Target, an IclR helix-turn-helix domain-containing protein from Bradyrhizobium: MPQQPPKLYYIARLWIELSQQLERTMIPSTRARPSARSGLVQVGTAVFIGTVEDRPMTATNVADYIGIPRSTVIRHLRTLRRDGRVQEIGGALYRTSSRQLERMLRQDHRTAVKLVRSTSERLSRS

Starting design, a 68-residue minibinder: MLSPEERSFVRGLREAENDPEFLRDLPEILRAFAEEVESSERASADALFSFFRDPFPFLASLGRRRRS

Backbone model:
Amino acid sequence: MPQQPPKLYYIARLWIELSQQLERTMIPSTRARPSARSGLVQVGTAVFIGTVEDRPMTATNVADYIGIPRSTVIRHLRTLRRDGRVQEIGGALYRTSSRQLERMLRQDHRTAVKLVRSTSERLSRS
Amino acid sequence: MLSPEERSFVRGLREAENDPEFLRDLPEILRAFAEEVESSERASADALFSFFRDPFPFLASLGRRRRS
């Protein structure tokens, strides 16, 4: 290789790879329209953060957190619930389902940490 | 049509190309990012989501914290 890649190449690669991982985790591969994918990832991830913090979220909490309309959040929650990624608990509260939580904490988190660490190491040598 | 995250990424990439202080600081910024994602599952989730939504402003905020 004649030259080290520019620093911004490593950031772009990291962002693309992490974005693809989040989409695989949150979006059923065959059902989401392209226009809905960003919202599904955001709603699913916001609910996940609430679950990890032991603070289950209402649709209003999610909408306020990610800055999209409550009606849009409700549609995405229905999709995620139907697909088994989110479950409703009493009081119109939502959490990440136990199966999805285990997948995200065990597999997806470890992969994300490795990607960030690898990128950091490459940038330190460039 | 680009998603909001993709628009933030493209805009930030163009701005970063013209920001030599940010480029100089990137190795330290990414070390801080790695430390944050390794510190706890909660910190990791918040950091990764912030990076996904708004990558270059997130990295810039890490750079400001490392300098203070």
């Amino acid at each position: 290789m004649p030259q080290q890649p520019p620093k911004l190449y490593y950031i772009a690669r990291l962002w693309i790879e992490l974005s693809q991982q989040l989409e695989r985790t949150m979006i059923p591969s065959t059902r989401a329209r392209p226009s809905a994918r960003s919202g599904l990832v955001q709603v699913g991830t916001a609910v996940f953060i609430g679950t990890v913090e032991d603070r289950p979220m209402t649709a209003t909490n999610v909408a306020d957190y990610i800055g999209i309309p409550r009606s849009t959040v409700i549609r995405h929650l229905r999709t995620l619930r139907r697909d088994g990624r989110v479950q409703e608990i009493g009081g119109a509260l939502y959490r990440t389902s136990s199966r999805q939580l285990e997948r995200m904490l065990r597999q997806d988190h470890r992969t994300a940490v490795k990607l960030v660490r690898s990128t950091s190491e490459r940038l330190s040598r460039s | 049509m680009l998603s909001p995250e993709e628009r933030s990424f493209v805009r930030g990439l163009r701005e970063a190309e013209n920001d030599p202080e940010f480029l100089r600081d990137l190795p330290e910024i990414l070390r801080a990012f790695a430390e944050e994602v390794e510190s706890s599952e909660r910190a990791s989730a918040d950091a990764l989501f912030s990076f996904f939504r708004d990558p270059f402003p997130f990295l810039a905020s890490l750079g400001r914290r490392r300098r203070s």

The site is mostly helical. It includes a hydrophobic stretch around the target's L8, I11 and W15, a mixed surface from S38 to I66, and a face running from L105 to S124. All structures and binding changes here come from computation, not from experiment. Each variant makes one change to the binder's parent sequence, the best design up to that point.

## Variant 1: R53Q

Q: Is the R53Q variant predicted to bind better or worse than the parent sequence?

A: Worse, so R53 stays. On the binder's third helix, arginine hydrogen-bonds to the target's Q42 and the backbone of I66, and lies against I66. The shorter glutamine only grazes them, probably lacking the reach for those bonds.

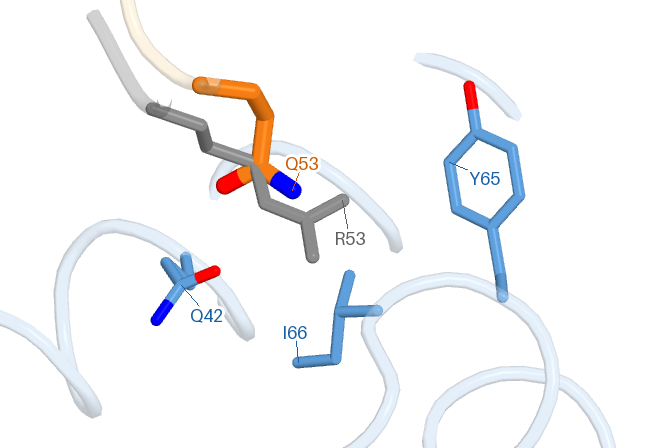
R53Q near target Q42, Y65 and I66, with the old side chain gray, the new one orange and target residues blue. Only one of the repeated predictions is pictured each time, with dashes for its possible hydrogen bonds; some don't hold up in repeat predictions, and the text doesn't count them.

## Variant 2: F52Y

Q: Following F52Y, how does predicted binding compare with the parent sequence?

A: It improves, and Y52 is carried forward. Both rings, on the third helix, sit against the target's S19, L22 and V41, with a backbone hydrogen bond to W15. The added hydroxyl may suit the partly polar surroundings, but no new contact explains the gain.

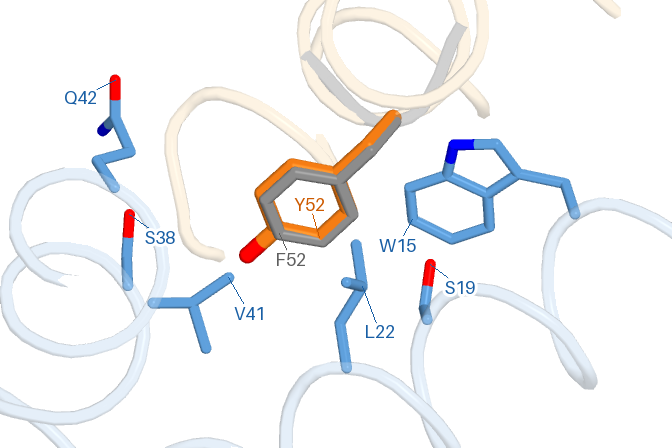
F52Y among target W15, S19, L22 and V41.

## Variant 3: E5A

Q: How does E5A change predicted affinity?

A: It probably lowers it, so E5 stays. Alanine on the first helix still touches the target's W15 but gives up glutamate's hydrogen bonds to S38 and Q42. The binder's F51 also loses its backbone bond to W15. So small a side chain may leave too little in glutamate's place.

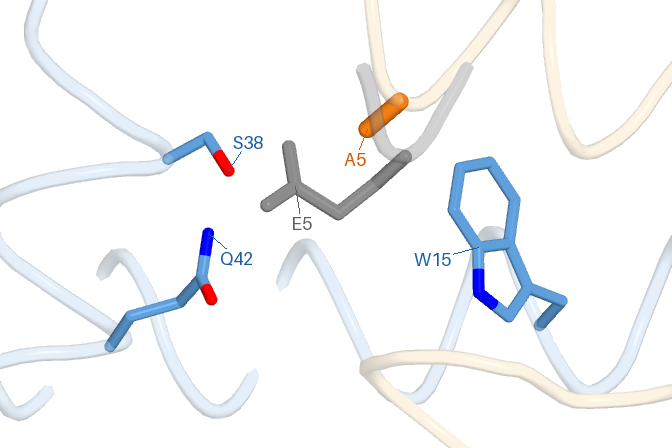
E5A beside target W15, S38 and Q42.

## Variant 4: R31Q

Q: Would the R31Q variant be expected to bind better or worse than the parent sequence?

A: About the same, and R31 stays. This second-helix arginine only brushes the target's S120 and S124. Glutamine gains a backbone hydrogen bond with S120, which apparently adds little.

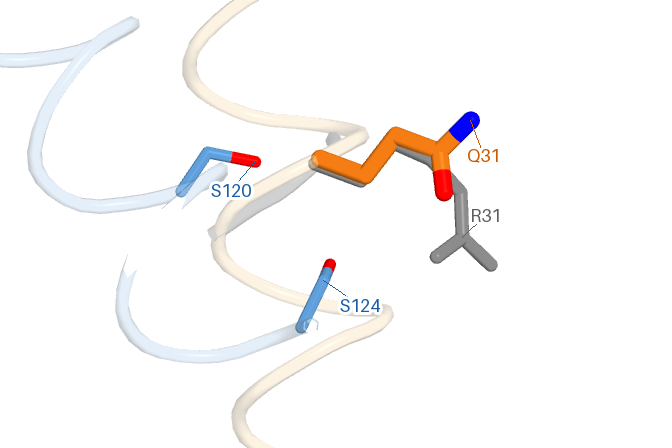
R31Q near target S120 and S124.

## Variant 5: S44A

Q: With S44A, how does modelled binding compare with the parent sequence?

A: It is better, and A44 joins Y52 in the parent sequence. Serine's hydrogen bond to the target's H109 gives way to a faint contact, while the binder's A34 gains contact with target R117. Alanine's preference for helices may steady the third helix, though the contacts don't settle the cause.

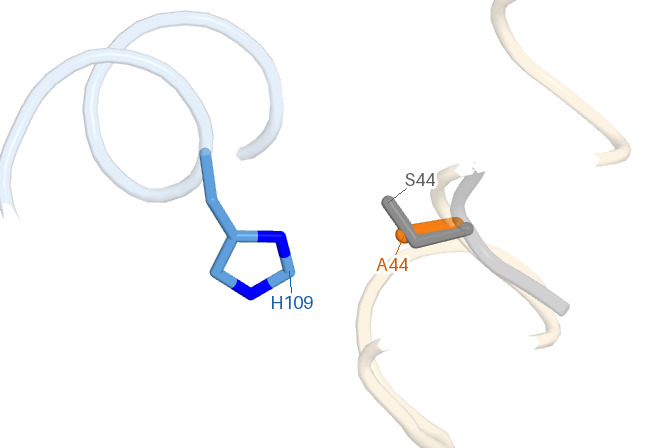
S44A beside target H109.

## Variant 6: E41W

Q: What does E41W do to computed affinity?

A: It probably lowers it, so E41 stays. Both side chains, on the third helix, rest against the target's L105 and H109. The binder's V37 gains a backbone bond to H109 but loses contact with target V116, suggesting that the bulky ring disturbs the neighboring fit.

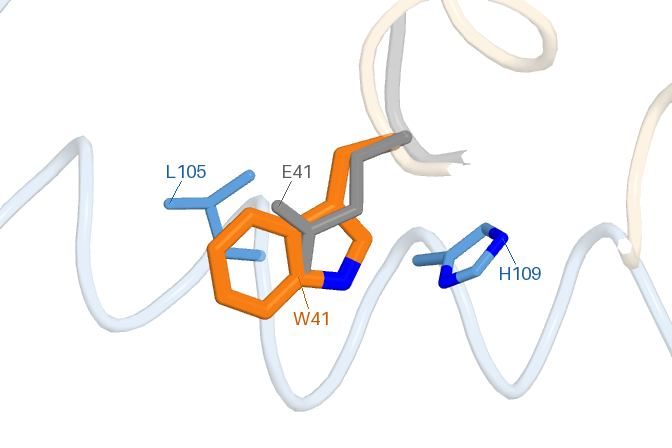
E41W against target L105 and H109.

## Variant 7: E5M

Q: Should the E5M variant bind better or worse than the parent sequence, by prediction?

A: Neither; it is about level, and E5 stays. Like alanine, methionine keeps contact with the target's W15 and drops the hydrogen bonds to S38 and Q42. Losing those bonds therefore cannot fully explain the alanine result. A longer side chain may compensate, though the contacts don't show how.

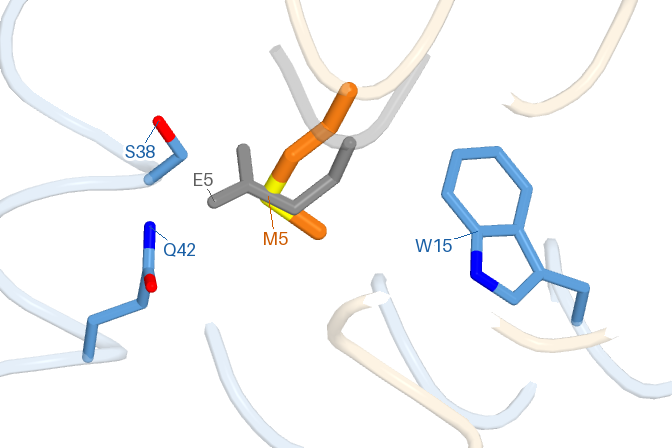
E5M beside target W15, S38 and Q42.

## Variant 8: L23I

Q: After L23I, how does predicted binding compare with the parent sequence?

A: It is comparable, and L23 stays. Leucine, on the second helix, touches the target's L8 and makes a backbone hydrogen bond with K7. Isoleucine loses the bond but lies against both residues, so similar hydrophobic bulk seems to suffice.

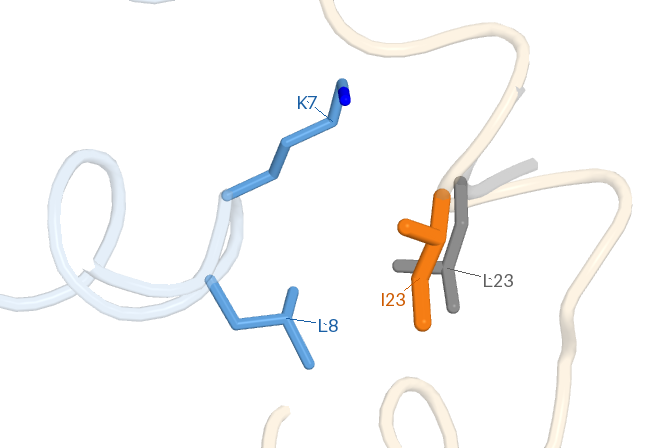
L23I next to target K7 and L8.

## Variant 9: D46R

Q: How does D46R affect predicted affinity?

A: It probably raises it, and R46 is carried forward. Aspartate on the third helix puts a negative charge near the target's negative E53. Arginine forms a salt bridge with E53, hydrogen-bonds to Y65 and lies along I49. These gains seem to outweigh its closeness to the target's positive R55.

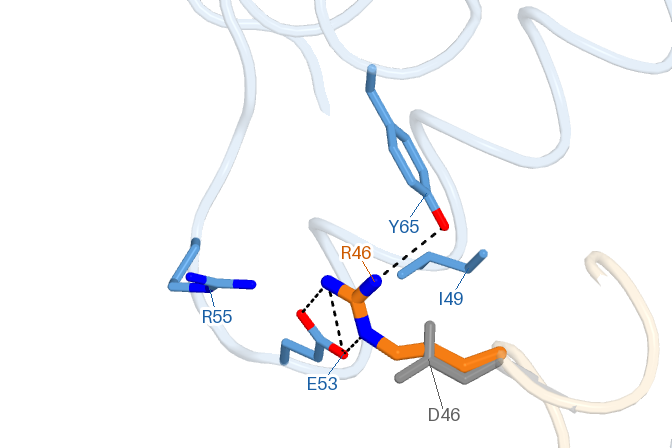
D46R among target I49, E53, R55 and Y65.

## Variant 10: E35L

Q: Is the E35L variant expected to bind better or worse than the parent sequence?

A: About the same, so E35 stays. This second-helix glutamate only skims the target's R117, and leucine finds no lasting partner. The position appears too peripheral for a hydrophobic side chain to help.

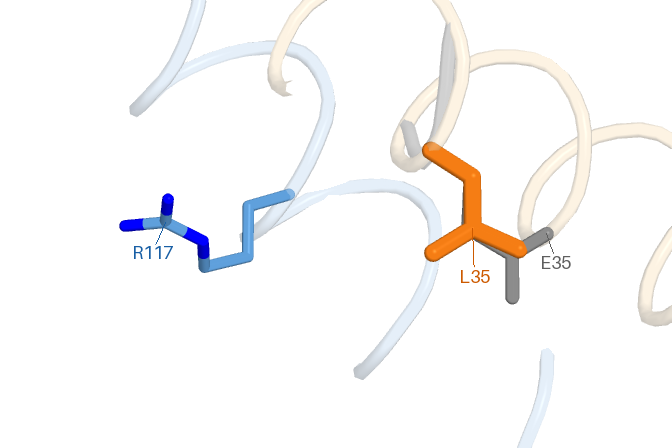
E35L near target R117.

## Variant 11: A44Y

Q: Following A44Y, how does computed binding compare with the parent sequence?

A: It is similar, and A44 stays. Where alanine hardly reaches the target's H109, tyrosine presses against both H109 and F48. Other contacts come and go, with the binder's E41 leaving H109 and its L48 leaving target L18, so gains and losses may cancel.

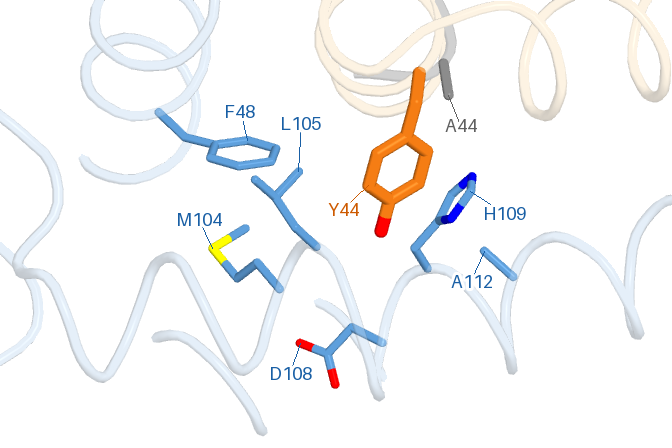
A44Y near target F48, L105, H109 and A112.

## Variant 12: R53W

Q: How does R53W change modelled affinity?

A: It probably lowers it sharply, so R53 stays. Tryptophan leans on the target's Q42 but loses arginine's hydrogen bonds to Q42 and the I66 backbone. Together with the glutamine result, this suggests a need for a long, flexible hydrogen-bond donor.

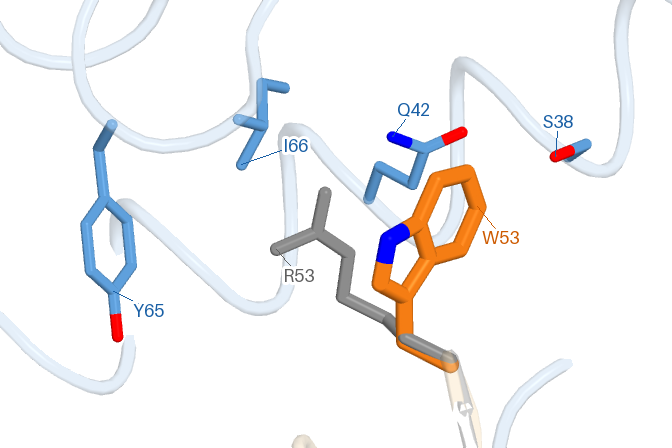
R53W near target Q42, Y65 and I66.

## Variant 13: A44N

Q: Would the A44N variant be predicted to bind better or worse than the parent sequence?

A: Neither, and A44 stays. Asparagine restores a hydrogen bond to the target's H109 and sits more closely against it than alanine, while the binder's E41 loses contact there. As with serine, bonding to H109 shows no advantage over alanine.

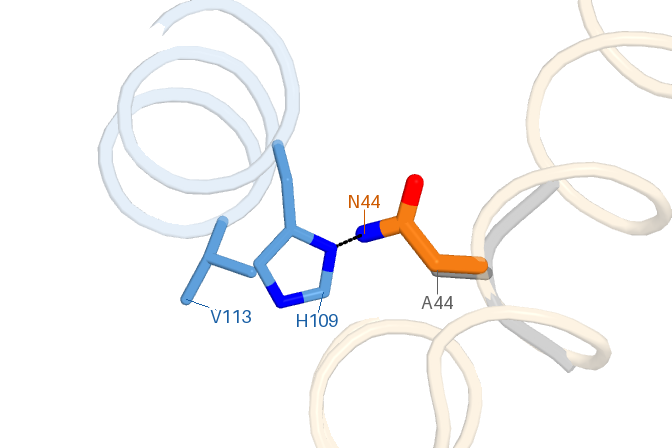
A44N near target H109 and V113.

## Variant 14: R42K

Q: With R42K, how does expected binding compare with the parent sequence?

A: It is much the same, and R42 stays. Arginine on the third helix lies against the target's E53, and lysine touches V52 as well. Both are long and positive, which plausibly makes them interchangeable beside a glutamate.

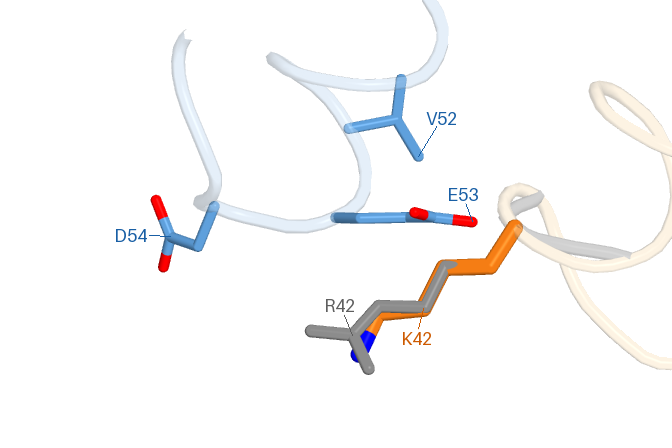
R42K near target V52, E53 and D54.

## Variant 15: R46W

Q: What does R46W do to predicted affinity?

A: It probably lowers it greatly, so R46 stays. Tryptophan loses the salt bridge to the target's E53 and the hydrogen bond to Y65, and only grazes I49 and Y65. Merely avoiding a negative charge seems insufficient to match arginine's interactions.

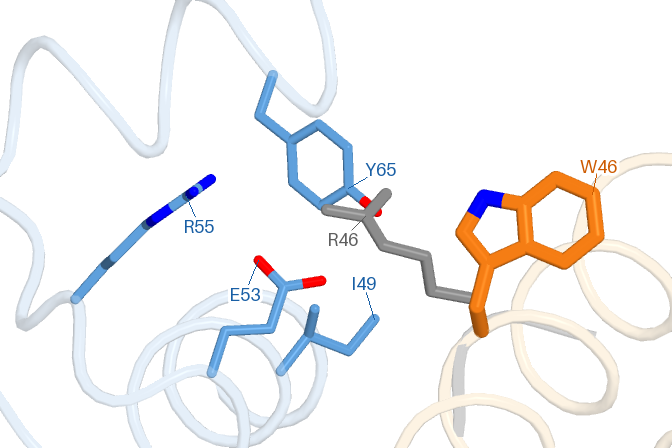
R46W among target I49, E53, R55 and Y65.

## Variant 16: R31Y

Q: Is the R31Y variant modelled to bind better or worse than the parent sequence?

A: About the same, and R31 stays. Like glutamine, tyrosine replaces faint contacts with a backbone hydrogen bond to the target's S120. The binder's E35 also gains a salt bridge to target R117, yet the position appears largely indifferent to these changes.

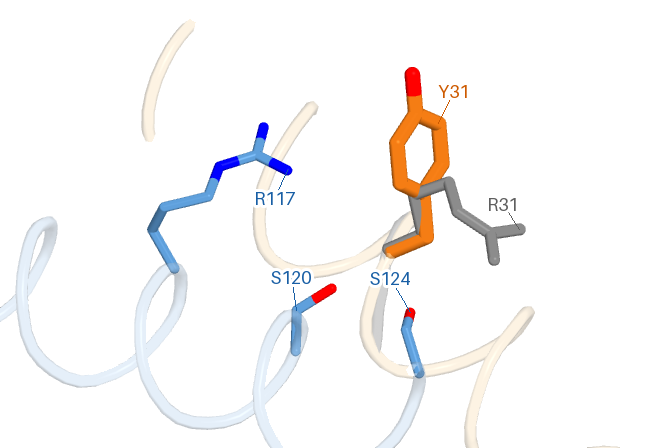
R31Y near target R117, S120 and S124.

## What this target wants

The best design combines F52Y, S44A and D46R, and is predicted to bind far better than the start, with a confidently modelled interface.

Final sequence: MLSPEERSFVRGLREAENDPEFLRDLPEILRAFAEEVESSERAAARALFSFYRDPFPFLASLGRRRRS

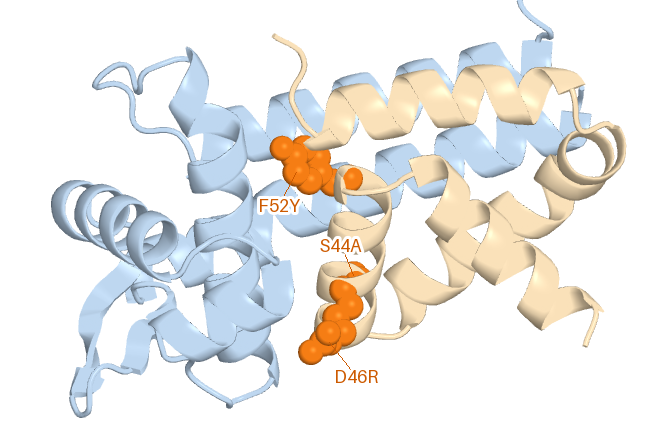
The final complex, with the target pale blue, the binder pale orange and side chains that differ from the start as orange spheres.

The predictions favor a hydrophobic core with well-placed polar partners. The binder's F9, L26, L30, L48, F49 and F51 cover target residues including I11, W15, L18 and I49, though none was varied. At binder position 52, tyrosine is preferred to phenylalanine.

The strongest preferences are for arginine at binder position 53, reaching the target's Q42 and I66 backbone, and at 46, pairing with the target's E53 and Y65. At binder position 44, alanine suffices, and tyrosine or asparagine adds nothing clear. Position 5 accepts glutamate or methionine, while 23, 31, 35 and 42 tolerate the changes tried.

In the binder, the predictions argue against aspartate at 46, glutamine at 53, serine at 44, alanine at 5, and tryptophan at 41 or, especially, at 46 and 53.